# Shaping a nanobody against a bacterial DUF7352 protein

A tryptophan on a strand of the target, a bacterial DUF7352 domain-containing protein, offers its broad ring to a binder. Elsewhere in the site lie several glutamates. All structures and binding changes here come from computation, not laboratory measurement.

Target: MKKTIWKYAVLIQDTQKIEMPKGAKLLTVQVQRGIAFIWAMVNPMNTEVERIIKMVGTGHDLSEQIMGDYIGTFQINNEWGGLVFHVFDGGEK

Starting nanobody: DVQLVESGGGLVQPGGSLRLSCAASESDIYIYTMAWYRQGPGEQRELVAVINSAGNAGYADSVKGRFTISRDNAKNMVYLLMSNLRPEDTAVYYCNRGRNGPWGQGTQVTVSS

Predicted structure:
């Protein structure tokens, strides 16, 4: 079975579901041309499942949340400043 | 689920080409990974090509280099360009999200001289 690295666009929201091949390994998050992407190591031929992606801003209270493994942090900048988001792997559903 | 309609199948000689189309009726398929599957006579259905929302594509070894999956998100269309067709490519071809069903009627491709 072959593995490769694919990217997936992510929205800025607390929790979202992204369809990915089962068993994907999430690698990092970065911004390209104003869009946040997650890169993942995947086997493209595996059945698609929902992957839960969570993100939070700096300073948010996480006392009662299950976040999962950390993927990375990205910034969205504009003329007046930027927003910073921390992205976590919520697992397969 | 998105309603998907496959078309473009037919009878073709070995070495020929066909372009299959998959039309979505209403949904925004651009956010989903889309795939083509096929089922030959007496065979189990198999995934042949897949394309994610960012345009990254993958292929089964049996079709790599001969088939090209593409998408036109503005038109809610997914395509499979099949080249250098062989008798073993004879199958009903199905378009779906990469979730292995549920299945529509598909479009028949028959490769025979």
């Amino acid at each position: 079975m072959k593995k490769t690295i694919w990217k997936y666009a992510v929205l800025i929201q607390d929790t979202q579901k992204i369809e990915m091949p089962k068993g994907a390994k999430l690698l990092t998050v970065q911004v390209q041309r104003g869009i946040a992407f997650i890169w993942a190591m995947v086997n493209p031929m595996n059945t698609e499942v929902e992957r839960i992606i969570k993100m939070v801003g700096t300073g948010h209270d996480l006392s009662e949340q299950i976040m999962g493994d950390y993927i990375g942090t990205f910034q969205i900048n504009n003329e007046w400043g930027g927003l910073v988001f921390h992205v976590f792997d919520g697992g397969e559903k | 689920d998105v309603q998907l309609v496959e078309s473009g199948g037919g009878l073709v000689q070995p070495g020929g080409s066909l372009r299959l189309s998959c039309a979505a009726s209403e949904s925004d398929i651009y956010i989903y990974t889309m795939a083509w599957y096929r089922q030959g006579p007496g065979e189990q259905r198999e995934l042949v090509a897949v394309i994610n929302s960012a345009g990254n594509a993958g292929y089964a070894d049996s079709v790599k280099g001969r088939f090209t999956i593409s998408r036109d998100n503005a038109k809610n269309m997914v395509y499979l360009l099949m080249s250098n067709l062989r008798p073993e490519d004879t199958a009903v071809y199905y378009c779906n999200r990469g979730r292995n069903g549920p299945w529509g009627q598909g479009t028949q491709v028959t490769v025979s001289s």

Numbering runs sequentially along each chain, not by an antibody scheme. Each round makes swaps in the parent, the best binder so far.

## Round 1: R97N and G98N

In CDR3, R97 forms a salt bridge with target E19, and G98 shares a backbone hydrogen bond with target E48. The predicted interaction suffers badly. The variant cannot be placed reliably, so the cause is uncertain, though asparagine cannot replace arginine's charge.

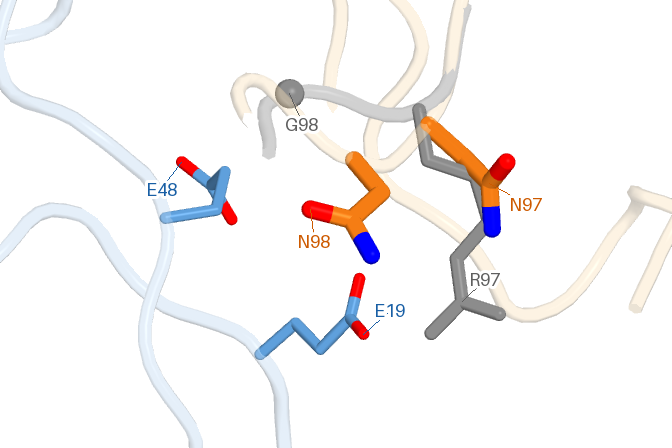
R97N and G98N laid onto the parent's pose, with old side chains gray, new ones orange, and target E19 and E48 blue. Each close-up shows one of several predicted models, with close polar atoms joined by dashes; the description keeps to bonds found in a majority of the models.

## Round 2: A57L and R99K

A57 in CDR2 grazes target W6, while R99 in CDR3 forms salt bridges with target E19 and E50. The modelled complex is likely far looser than the parent's. No dependable structure shows whether leucine's bulk or lysine's shorter reach matters.

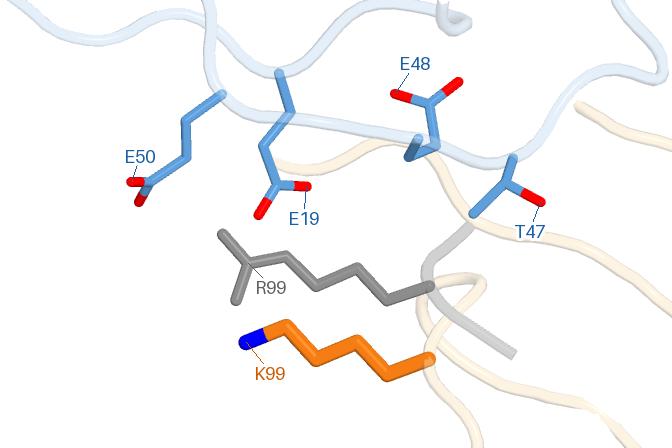
R99K with target E19, T47, E48 and E50.

## Round 3: N52S and Y59I

In CDR2, N52 rests against target W6 and Y8 and hydrogen-bonds to the target's K7 backbone; Y59 brushes target M45. With these swaps installed, the binder is expected to prove far inferior. Its placement is uncertain. Serine may be too short for asparagine's contacts, but Y59I could also contribute.

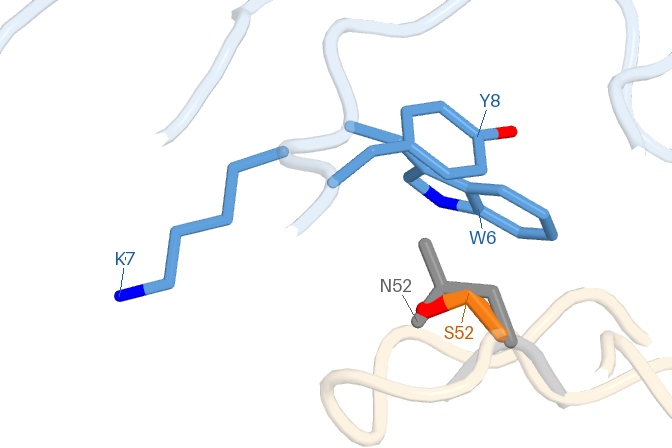
N52S with target W6, K7 and Y8.

## Round 4: T33R and N56F

T33 in CDR1 touches and hydrogen-bonds to target E48. N56 in CDR2 lies against target W6 and bonds to the target's K7 backbone. This variant is predicted to be a much weaker binder. No clear pose emerges; arginine may crowd the interface, and phenylalanine's side chain cannot supply the hydrogen bond.

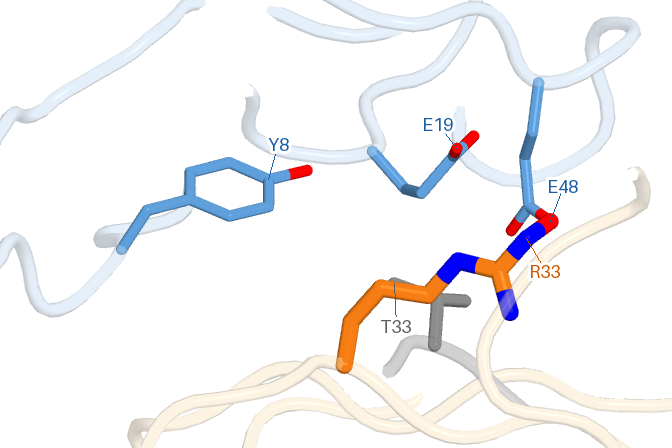
T33R with target Y8, E19 and E48.

## Round 5: R97H and G98S

R97 pairs with target E19, and G98 bonds to the target's E48 backbone. The variant loses predicted affinity. Neither new residue holds a steady contact. Binder Y32 also leaves target E19, T33 loses its bond to target E48, and R99 its bridge to target E50. Shorter, mostly neutral histidine is probably a poor stand-in for arginine.

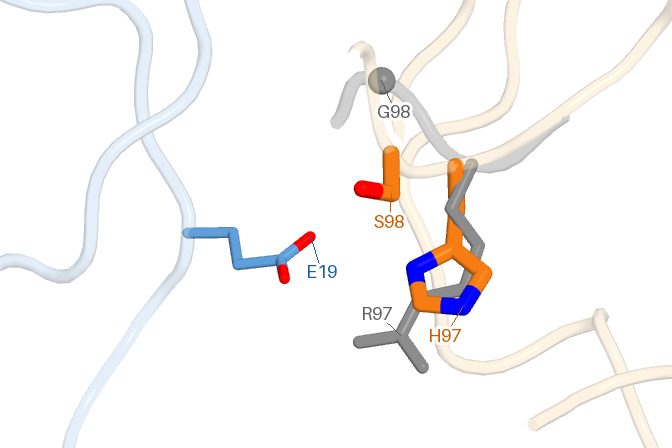
R97H and G98S with target E19, the parent laid onto the new pose.

## Round 6: N56Q and G98S

N56 meets target W6 and the K7 backbone, while G98 meets the target's E48 backbone. The computed interaction suffers. Q56 keeps asparagine's contacts and adds a bond to the target's I5 backbone. However, S98 merely rests against target E48, and binder R99 loses its bridge to target E50, suggesting that CDR3 bears the cost.

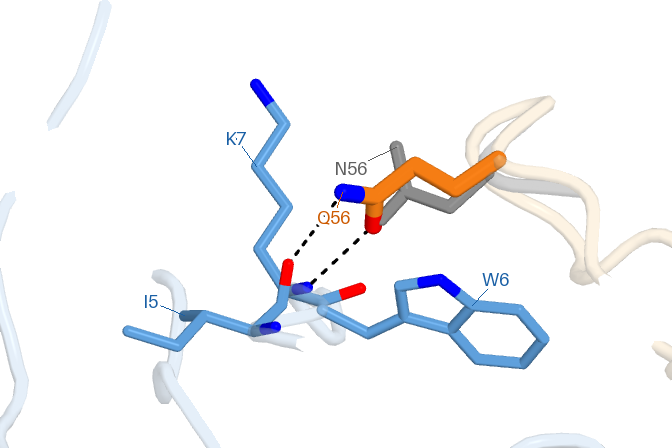
N56Q with target I5, W6 and K7.

## Round 7: D28L and Y32H

In CDR1, D28 has no lasting target contact, and Y32 leans on target E19. The modelled complex is likely tighter, and both swaps are carried forward.

H32 both touches and hydrogen-bonds to target E19, while L28 stays unengaged. Binder I31 reaches target L11, and T33 trades its bond to target E48 for one to the E19 backbone. Binder V50 leaves target P44, and G98 loses its backbone bond. A better fit around target E19 plausibly explains the gain, though neither swap is tested alone.

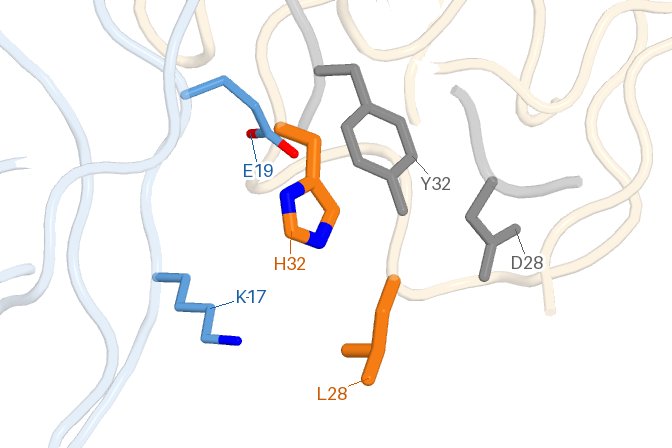
D28L and Y32H with target K17 and E19.

## Round 8: N52Y and R97Y

N52 sits against target W6, K7 and Y8, and R97 pairs with target E19. With two tyrosines installed, the binder is expected to prove far inferior. The pose is unresolved, so crowding at 52 and lost charge at 97 remain conjectures.

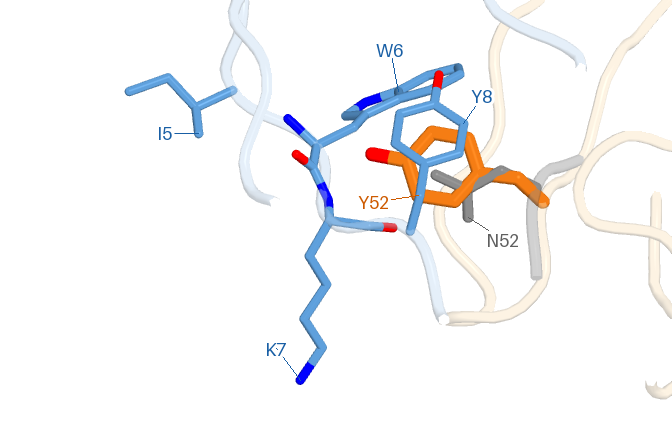
N52Y laid onto the parent's pose, with target I5, W6, K7 and Y8.

## Round 9: S53P and A57T

In CDR2, S53 hydrogen-bonds to the target's A9 backbone, and A57 skims target W6. The variant is predicted to be about equally effective, and the parent stays. Proline gives up the bond, while T57 still only skims. CDR1 loses some contact with target L11 and E19, perhaps offset by binder V50 regaining target P44.

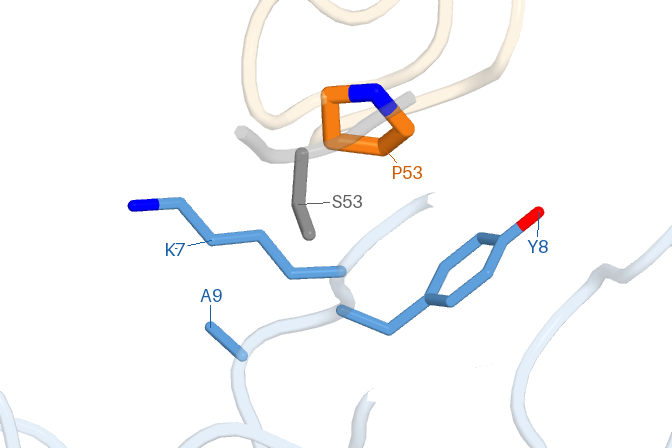
S53P with target K7, Y8 and A9.

## Round 10: G58A and R99G

G58 in CDR2 hardly reaches target W6, P44 and M45. R99, in this parent, only brushes target T47. The variant gains predicted affinity and becomes the parent. A58 settles against target W6 and P44, while G99 makes no steady contact. The added methyl may fill a hydrophobic gap, and shedding a nearly idle arginine may also help.

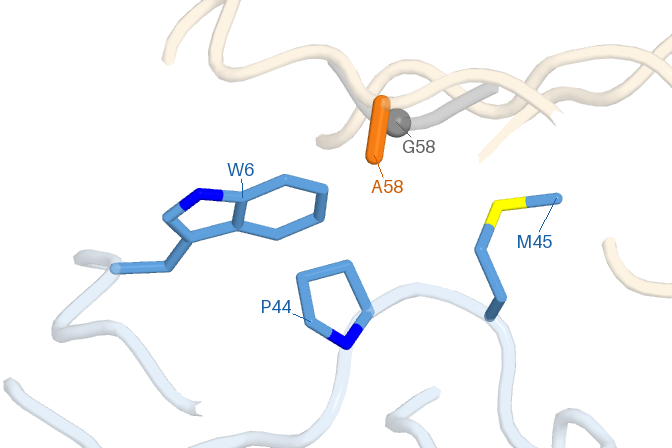
G58A with target W6, P44 and M45.

## Round 11: H32F and T33W

H32 and T33 both touch target E19 and hydrogen-bond to it, T33 to its backbone. The predicted interaction suffers greatly. No trustworthy pose is available, but phenylalanine lacks histidine's polar nitrogens, and tryptophan may be too large for threonine's place.

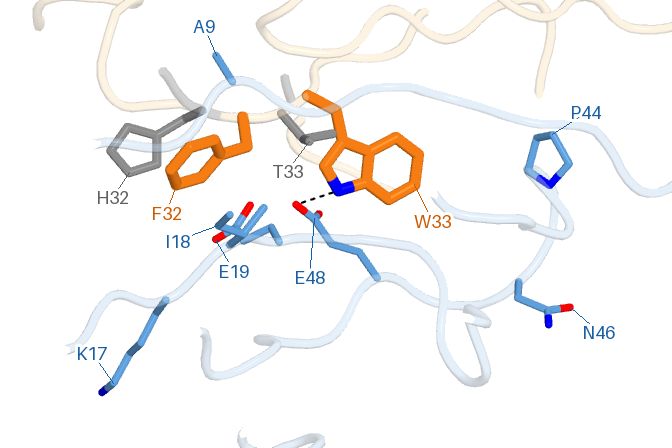
H32F and T33W with target residues including K17, E19 and E48.

## Round 12: Y30W and I31V

In CDR1, Y30 has no stable target contact, while I31 touches target A9 and L11. The modelled complex is likely tighter, and both swaps join the parent. W30 now lies against target A9 and I35, and V31 keeps target L11. The larger ring probably covers this hydrophobic patch better, with valine perhaps making room.

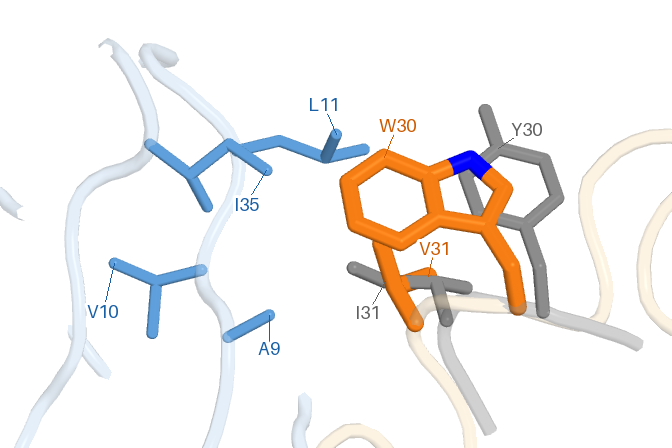
Y30W and I31V with target A9, V10, L11 and I35.

## Round 13: N56L and G98V

N56 contacts target W6 and bonds to the K7 backbone; G98 now only grazes target E19 and E48. With these swaps, the binder is expected to prove far inferior. L56 retains target W6 but loses the hydrogen bond, and V98 scarcely meets target E19 and E50. An unsatisfied backbone group, or a branched residue straining CDR3, could be responsible.

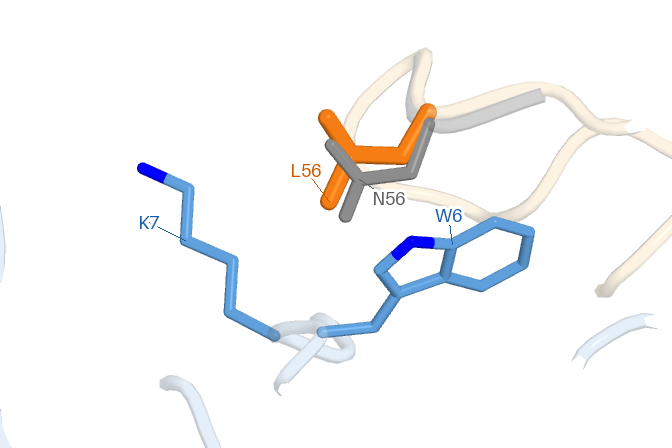
N56L with target W6 and K7.

## Round 14: S53P and G98K

S53 touches target A9 and bonds to its backbone, while G98 lightly meets target E19 and E48. The variant is predicted to bind about equally well, so the parent stays.

The pose shifts. K98 forms a salt bridge with target E48 and bonds to the target's P44 and N46 backbones, while P53 just grazes target Y8. Binder V31 and T33 let go of target L11 and E19, respectively, so gains and losses seem to cancel.

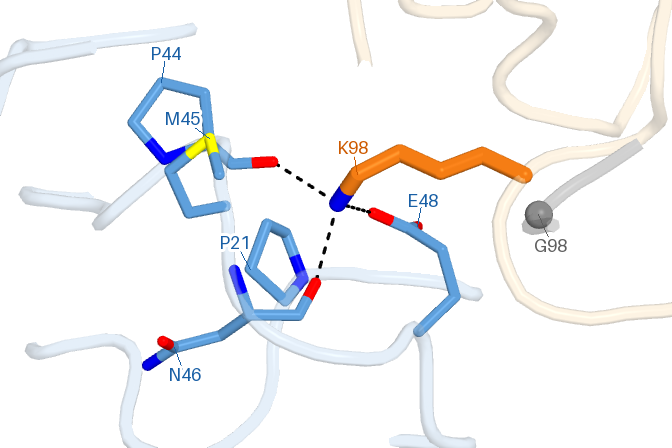
G98K with target P44, N46 and E48, the parent laid onto the new pose.

## Round 15: G98K and G99R

G98 skims target E19 and E48, and G99 has no steady partner. The variant loses much of its predicted affinity. The pose shifts again, with K98 making the same contacts and CDR1 taking the same losses as in round 14. R99 finds no partner, and binder K64 approaches the like-charged target K2. The comparison casts suspicion on R99.

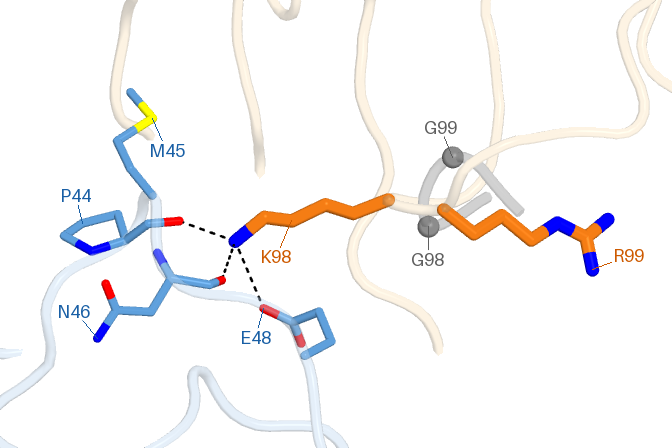
G98K and G99R with target P44, N46 and E48, the parent laid onto the new pose.

## Round 16: S53P and G99R

S53 bonds to the target's A9 backbone, and G99 is unengaged. The computed interaction suffers severely. P53 loses contact, and R99 rests on target T47 in a shifted pose. CDR1 sheds contacts with target L11 and E19, and binder K64 again nears target K2. Since S53P appears in two neutral variants, arginine at 99 is the likelier burden in this parent.

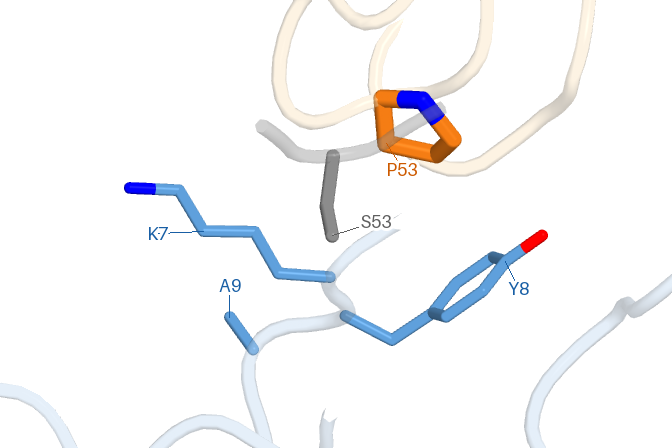
S53P with target K7, Y8 and A9.

## Round 17: N52L and A54F

N52 touches target W6 and Y8 and bonds to the K7 backbone; its CDR2 neighbor A54 lies against target K7. The modelled complex is likely far looser. No reliable pose shows why, though leucine forfeits the side-chain hydrogen bond and phenylalanine may not fit.

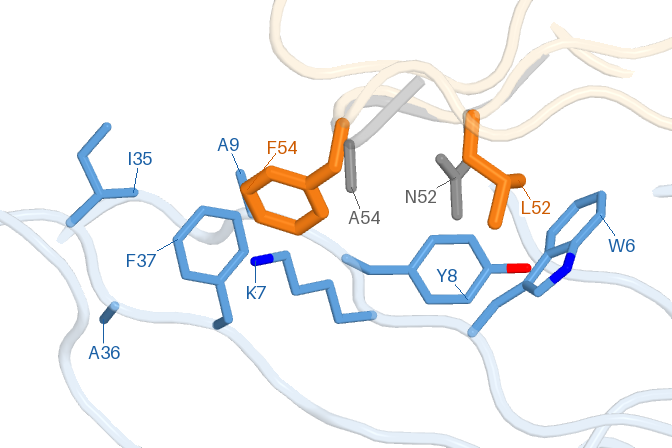
N52L and A54F laid onto the parent's pose, with target residues including W6, K7, Y8 and F37.

## Round 18: N56G and R97E

N56 engages target W6 and K7, and R97 pairs with target E19. With these swaps installed, the binder is expected to prove far inferior. Its position is undetermined, but glycine removes a bonding side chain, and glutamate would presumably repel target E19.

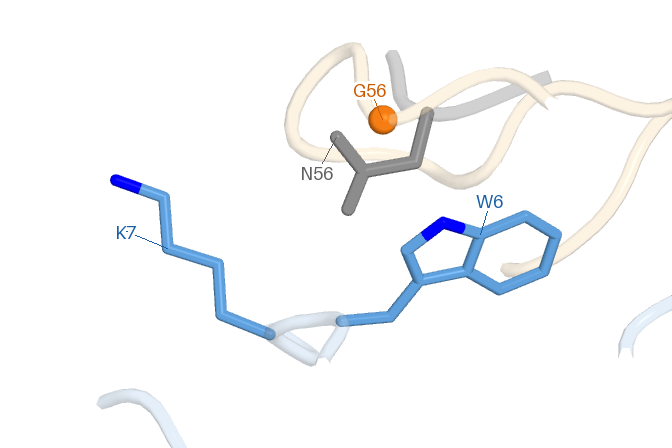
N56G with target W6 and K7.

## Round 19: S53D and G98K

S53 bonds to the target's A9 backbone, and G98 brushes target E19 and E48. This variant is predicted to be a much weaker binder, and it cannot be placed with confidence. Because G98K is tolerated alongside S53P, aspartate's charge near the target backbone is the likelier problem.

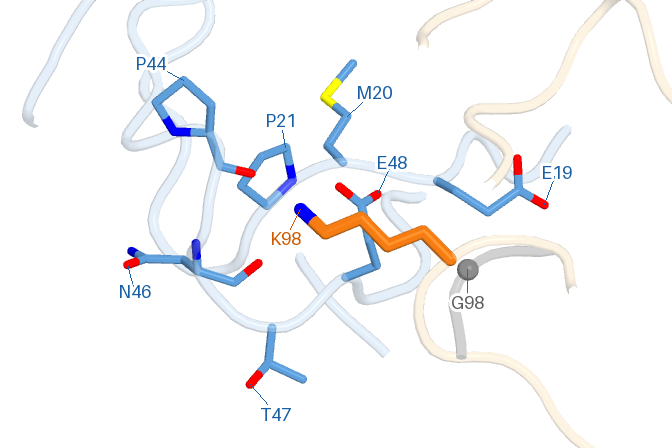
G98K laid onto the parent's pose, with target residues including E19, P44, N46 and E48.

## What this target wants

The best design comes from round 12 and carries D28L, Y30W, I31V, Y32H, G58A and R99G. It is predicted to bind far better than the start, with a confidently modelled interface.

Final nanobody: DVQLVESGGGLVQPGGSLRLSCAASESLIWVHTMAWYRQGPGEQRELVAVINSAGNAAYADSVKGRFTISRDNAKNMVYLLMSNLRPEDTAVYYCNRGGNGPWGQGTQVTVSS

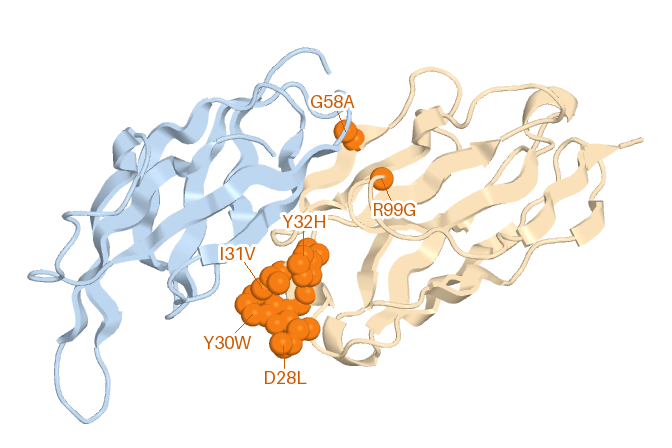
The final complex, with the target pale blue, the binder pale orange and side chains that differ from the start as orange spheres.

Because swaps come in pairs, preferences at single positions are inferences. In CDR2, the predictions favor asparagines at 52 and 56, which touch target W6 while bonding to the K7 backbone, and alanine at 58 against target W6, P44 and M45. Around target E19, they favor hydrogen-bonding H32, compact T33 and positive R97. The target's hydrophobic A9, L11 and I35 suit a large aromatic at binder position 30 beside a small aliphatic at 31.

The predictions also favor glycine at 98 and 99, although lysine at 98 is tolerated with proline at 53. They argue against bulk at 33 or 54, hydrophobic replacements for N52 or N56, aspartate at 53, losing the positive charge at 97, and restoring arginine at 99.